Nanobody design against MTH_1000

A surface rich in glycine, alanine and proline offers few large side chains to grip, so a binder has to find enough contact while paying for the water it strips from exposed backbone. The site considered here, on the UPF0146 protein MTH_1000 from Methanothermobacter thermautotrophicus, posed that problem where loops meet the end of a helix. All structures and outcomes below were predicted by a model, and experiments might show otherwise.

Target sequence: MWNDLAVYIIRCSGPGTRVVEVGAGRFLYVSDYIRKHSKVDLVLTDIKPSHGGIVRDDITSPRMEIYRGAALIYSIRPPAEIHSSLMRVADAVGARLIIKPLTGEDIVTERKMKLVNYGRTYFYEYIAEVRSR

Starting nanobody: ELQLVESGGGLVQAGGSLTVSCAASGFTFSYFAMHWSRQAPGKERELVATIAAGGLTYYADTVKGRFTISRDNAKNTLYLQMNSLKPEDTAMYYCARYDYASNGFDYWGQGTQVTVSG

Residues are numbered sequentially along each chain, not by an antibody scheme, and belong to the binder unless marked as the target's. The starting nanobody could not be placed reliably on the target.

The first step, L56G/Y98R/S102N, ranked as poorly as the start. It removed a hydrophobic side chain from CDR2 and put a positive charge and an amide into CDR3, but no dependable binding mode emerged.

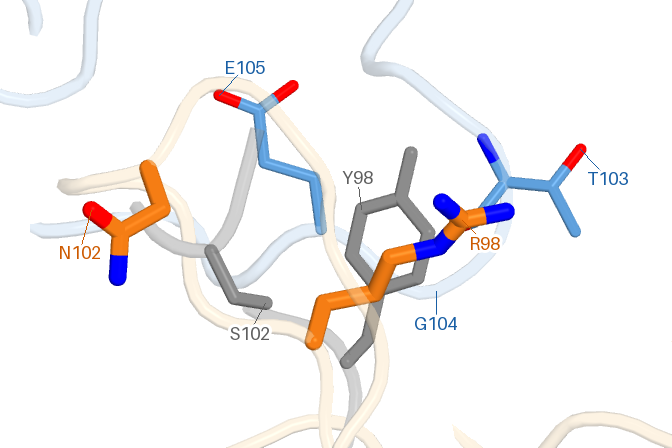
Y98R and S102N near target T103, G104 and E105, with the old binder laid onto the new pose, old side chains in gray, new ones in orange and target residues in blue. Here and below, any dashes link polar atoms that lie close in one sampled model; some don't hold up in repeat predictions, and the text doesn't count them.

A33N/G54D/L56G/Y98P, again made on the starting sequence, ranked no better. Polar groups in CDR1 and CDR2, a flexible glycine and a proline in CDR3 together left the placement uncertain.

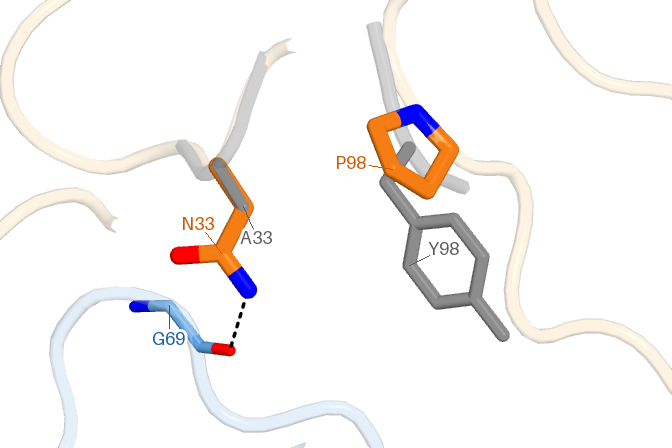
Y98P and A33N near target G69, with the old binder overlaid on the new pose.

With T50R/A52F/G54E, the ranking stayed equally low. Three small CDR2 residues became charged or aromatic, and their longer reach produced no credible interface.

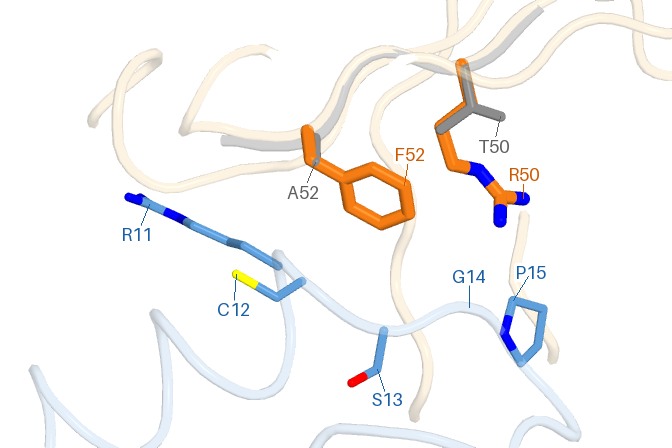
A52F and T50R, overlaid beside target R11 through P15.

A33L/A52H/Y100W/A101D also left the ranking where it was. Every replacement was larger than the original, offering more surface to bury, yet the complex remained undefined.

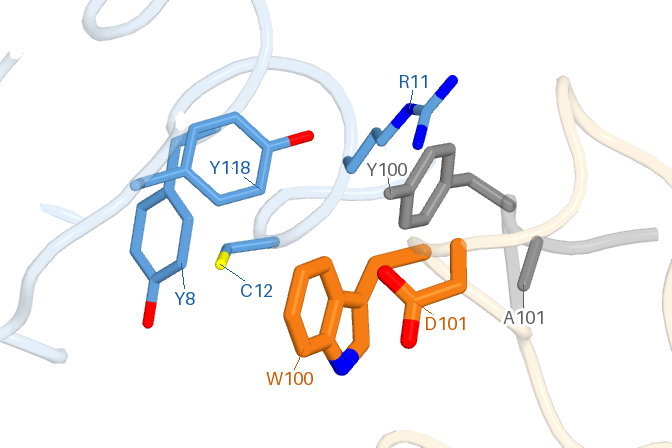
Y100W and A101D, overlaid near target Y8, R11, C12 and Y118.

Y98F alone made no difference to the ranking. Removing the hydroxyl from this CDR3 ring was not enough to settle the binder.

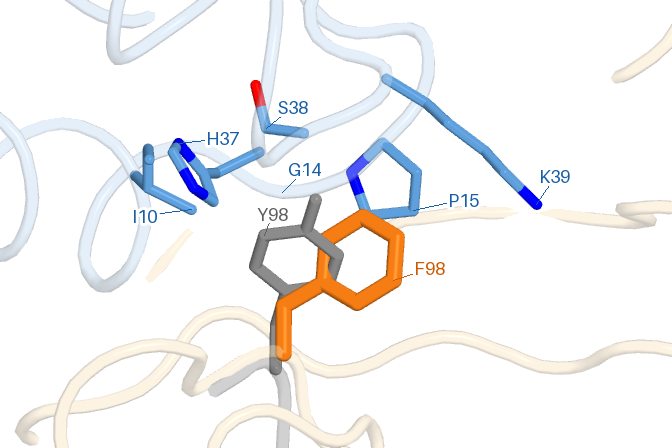
Y98F with target I10, G14, P15 and H37 through K39.

The next step, S30K/A33N/L56G/Y98R, ranked just as poorly. It added positive charge to CDR1 and CDR3, with no trustworthy contacts to interpret.

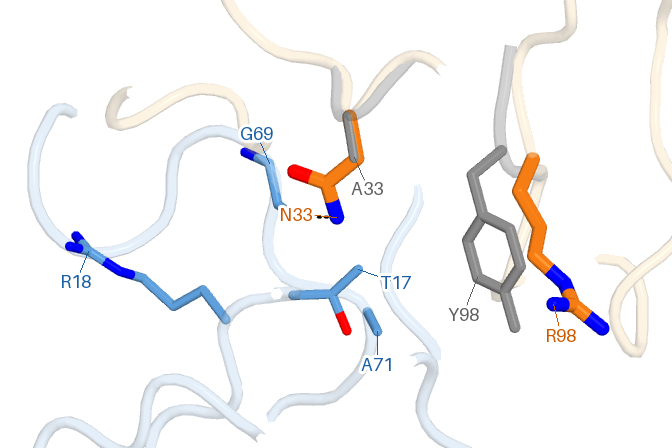
A33N and Y98R, overlaid near target T17, R18, G69 and A71.

G54N by itself ranked level with the start, which remained the best design so far. An amide in CDR2 can donate and accept hydrogen bonds, but this one did not anchor the nanobody.

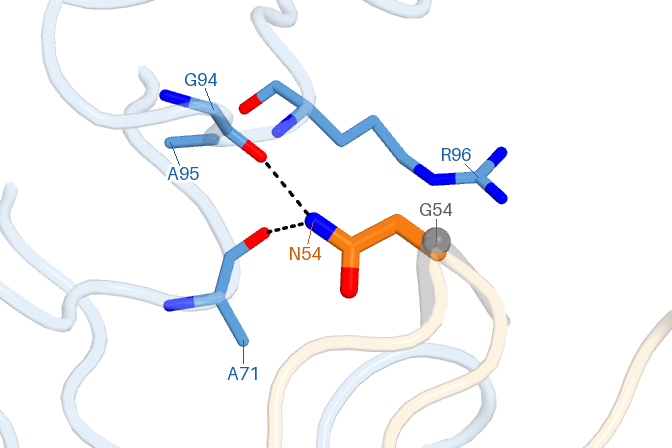
G54N with target A71, G94, A95 and R96.

L56I/Y98P/G104D ranked far better and became the best design so far. The binder now had a defined position, with I56 in CDR2 resting against target A70 and A71. In CDR3, P98 grazed target I10 and R11, while D104 had no lasting partner. Among the unchanged residues, F32 lay against target R11, and the backbone of A33 hydrogen-bonded to the backbone of that arginine.

A branched hydrocarbon plausibly suited the small alanine surface, and proline may have restricted CDR3 to a useful shape. No edit was isolated, however, and Y98P had already appeared in a combination that did not help.

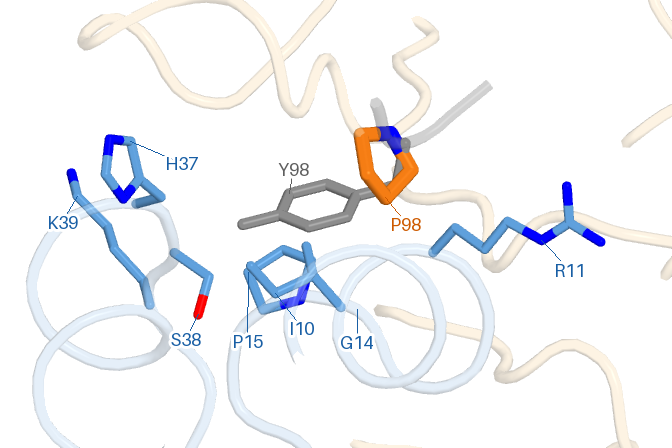
Y98P with target I10, R11, G14, P15 and H37 through K39.

On that new background, F32Y/G54N/S102R ranked far worse and was dropped. Beforehand, F32 had leaned on target R11, G54 had brushed target R96 and V130, and S102 had made no persistent contact. Afterward the binder had no reliable placement, so the contacts could not identify a cause.

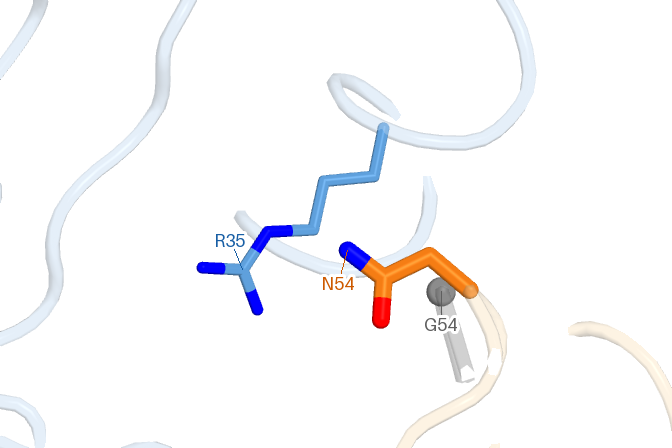
G54N, overlaid near target R35.

F32Y/G54N/S102R/D106G likewise ranked far worse than the best design so far. D106 had held no steady contact with the target, and removing its carboxylate did not restore the binding mode lost with the other three edits.

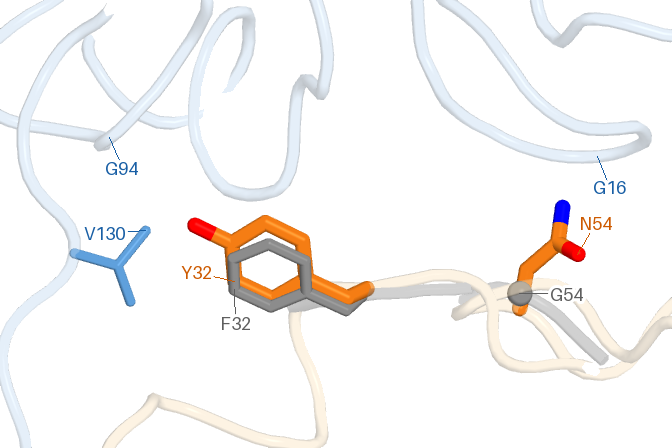
F32Y and G54N, overlaid near target G16, G94 and V130.

A much worse ranking also followed A33N/G54N/N103G. A33 had sat against target S13 while bonding to the backbone of target R11, whereas G54 made only glancing contact and N103 nothing steady. The defined pose disappeared. A larger side chain at 33 may have obstructed the close backbone approach, though it was not tested alone.

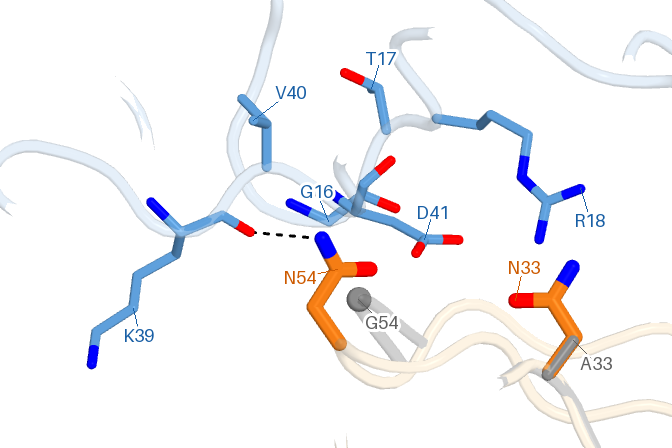
G54N and A33N, overlaid near target G16 through R18 and K39 through D41.

A52W/P98F/F105Y ranked far worse too. A52 had fitted against target S13, P98 had skimmed target I10 and R11, and F105 had lain on target K36 and H37. No convincing arrangement survived. Large rings at 52 and 98 may have crowded the helix end, or CDR3 may have missed the proline's constraint.

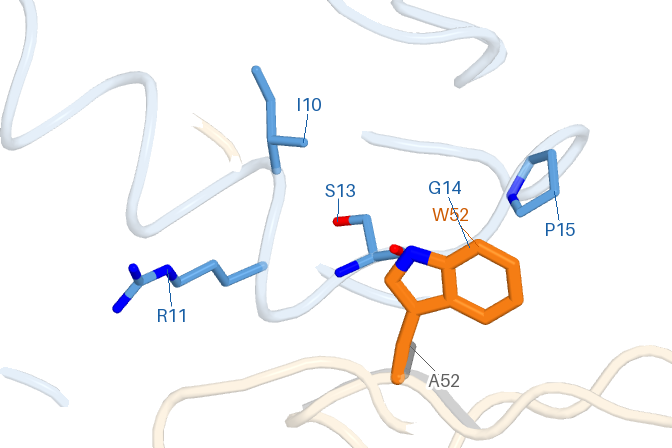
A52W, overlaid beside target I10, R11 and S13 through P15.

F32Y/G54N/N103G/F105Y ranked better, and all four edits were carried forward. Where G54 had only brushed the surface, N54 hydrogen-bonded to the backbone of target A71 and G94. Y32 kept the ring contact with target R11, and G103 lightly met target H37 and S38. Y105 gave up the packing on target K36 and H37, and I56 lost target A70.

An amide is a natural partner for exposed peptide groups, making N54 an attractive explanation, but the gain belonged to the combination. F32Y and G54N had both been part of much worse designs, so their surroundings evidently mattered.

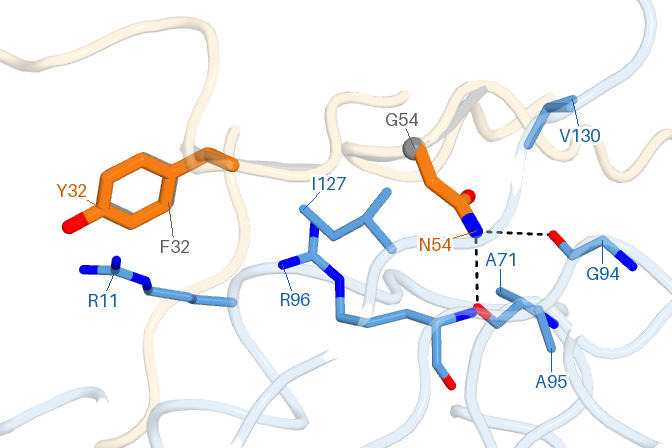
G54N and F32Y with target R11, A71, G94 through R96, I127 and V130.

H35M ranked about the same and was not kept. Histidine and methionine at this CDR1 position both met target P15, suggesting that either could cover the proline ring. New packing of P98 on target P15 and Y100 on target I10 brought no clear benefit.

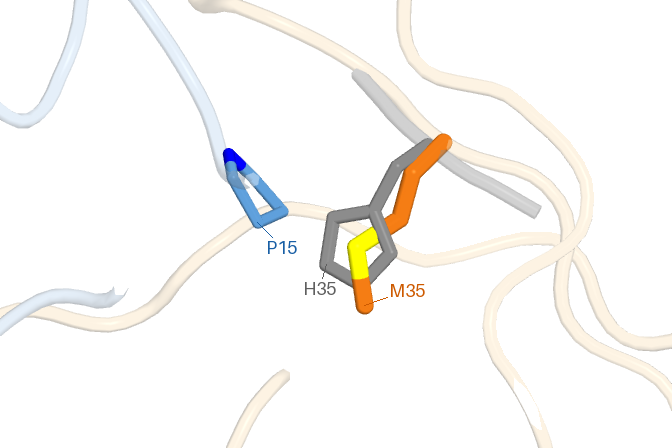
H35M beside target P15.

The design carrying H35F/N54W/Y58H/G103N ranked far worse. It altered the residues lying on target P15 and G16, at 35 and 58 respectively, reversed the glycine at 103, and replaced the backbone-binding amide at 54 with a bulky indole. The placement became unreliable. Loss of the N54 hydrogen bonds was one plausible cause among several.

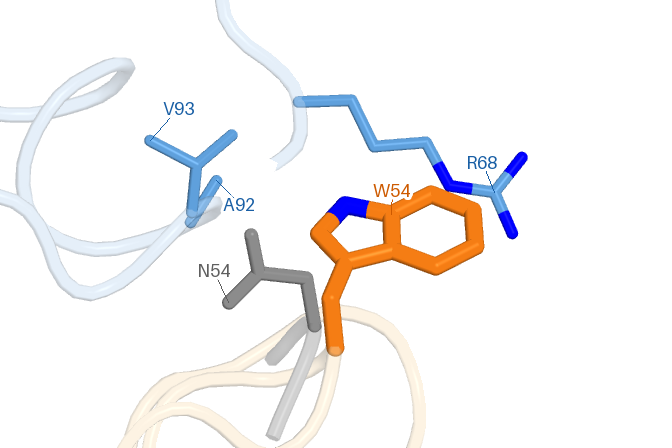
N54W, overlaid near target R68, A92 and V93.

A33H/H35F/P98L/D104W also ranked much worse. A33 had nestled against target C12 and S13, H35 against target P15 and D104 against target K39, with P98 just reaching target I10 and G14. Enlarging all four left no dependable pose, perhaps because the extra bulk held the two backbones apart.

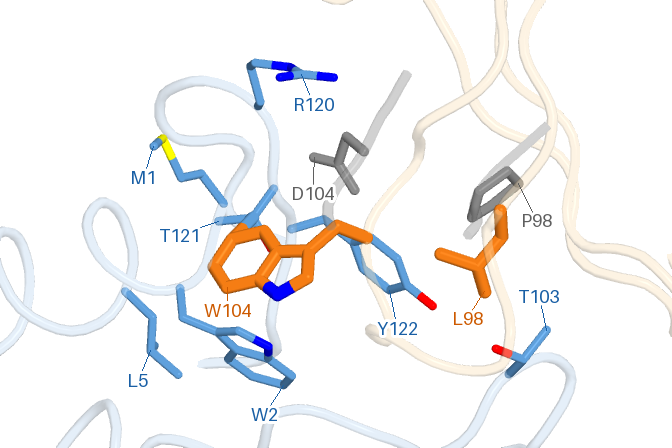
D104W and P98L, overlaid near target M1, W2, L5 and R120 through Y122.

S102R alone ranked slightly better and was kept. S102 had grazed target H37, and R102 found no consistent partner, so the contacts did not explain the small gain. The design now contained all of F32Y/G54N/S102R, which had earlier ranked far worse. Only N103G/F105Y separated the two versions, suggesting that one or both of these CDR3 edits changed what the binder could tolerate.

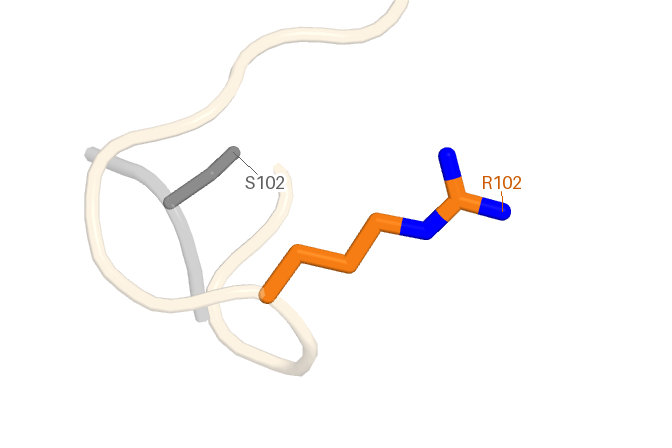
S102R in overlay, with no target residue close enough to be drawn.

I56S/P98G/R102G ranked worse. S56 still touched target A71 and added hydrogen bonds to the backbone of target G69 and A70. G98 lightly contacted target I10 and R11, and the G102 backbone bonded to target H37. Y32 and N54 gained hydrogen bonds as well, but packing was lost between Y31 and target R11, Y58 and target T17, and Y100 and target V7. The new bonds may have done little more than replace bonds to water, while the glycines may have made CDR3 costlier to order.

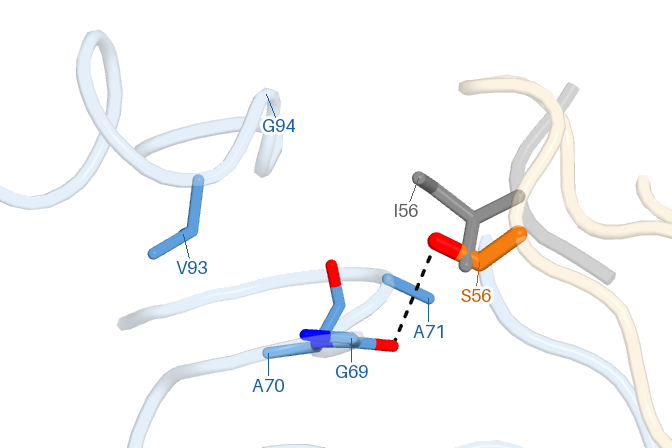
I56S with target G69, A70, A71, V93 and G94.

The best design overall was the one produced by the single S102R step. It carried F32Y/G54N/L56I/Y98P/S102R/N103G/G104D/F105Y, ranked far better than the start and had a confidently predicted interface.

Final nanobody: ELQLVESGGGLVQAGGSLTVSCAASGFTFSYYAMHWSRQAPGKERELVATIAANGITYYADTVKGRFTISRDNAKNTLYLQMNSLKPEDTAMYYCARPDYARGDYDYWGQGTQVTVSG

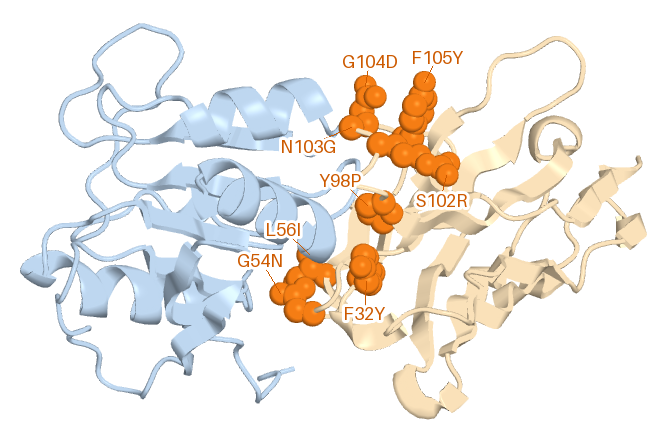
The whole final complex, with the target in pale blue, the binder in pale orange and side chains that differ from the start as orange spheres.

The predictions favored a binder that lay close along target R11 through T17. Alanines at 33, 52 and 53 accompanied that approach, with A33 and A53 bonding backbone to backbone with target R11 and C12, respectively. H35, framework L47 and T50 surrounded target P15, with T50 also bonding to its backbone, and methionine served about as well at 35. Aromatic rings supplied further packing: Y31 and Y32 on target R11, Y58 on target G16 and T17, and Y100 on target V7. Several of these positions were never varied, so their support came from the modelled contacts alone.

Around target A71 and G94, the favored pairing was an amide at 54 and a branched hydrophobic residue at 56. In CDR3, the predictions favored P98 with G103, D104 and Y105, possibly for loop shape, since these made little direct contact in the final complex. They disfavored combinations that put bulk at 33, 52, 54 or 98, or traded packing and rigidity for extra hydrogen bonds. Those cautions came from grouped edits, and the same edit could appear in both a better and a far worse design.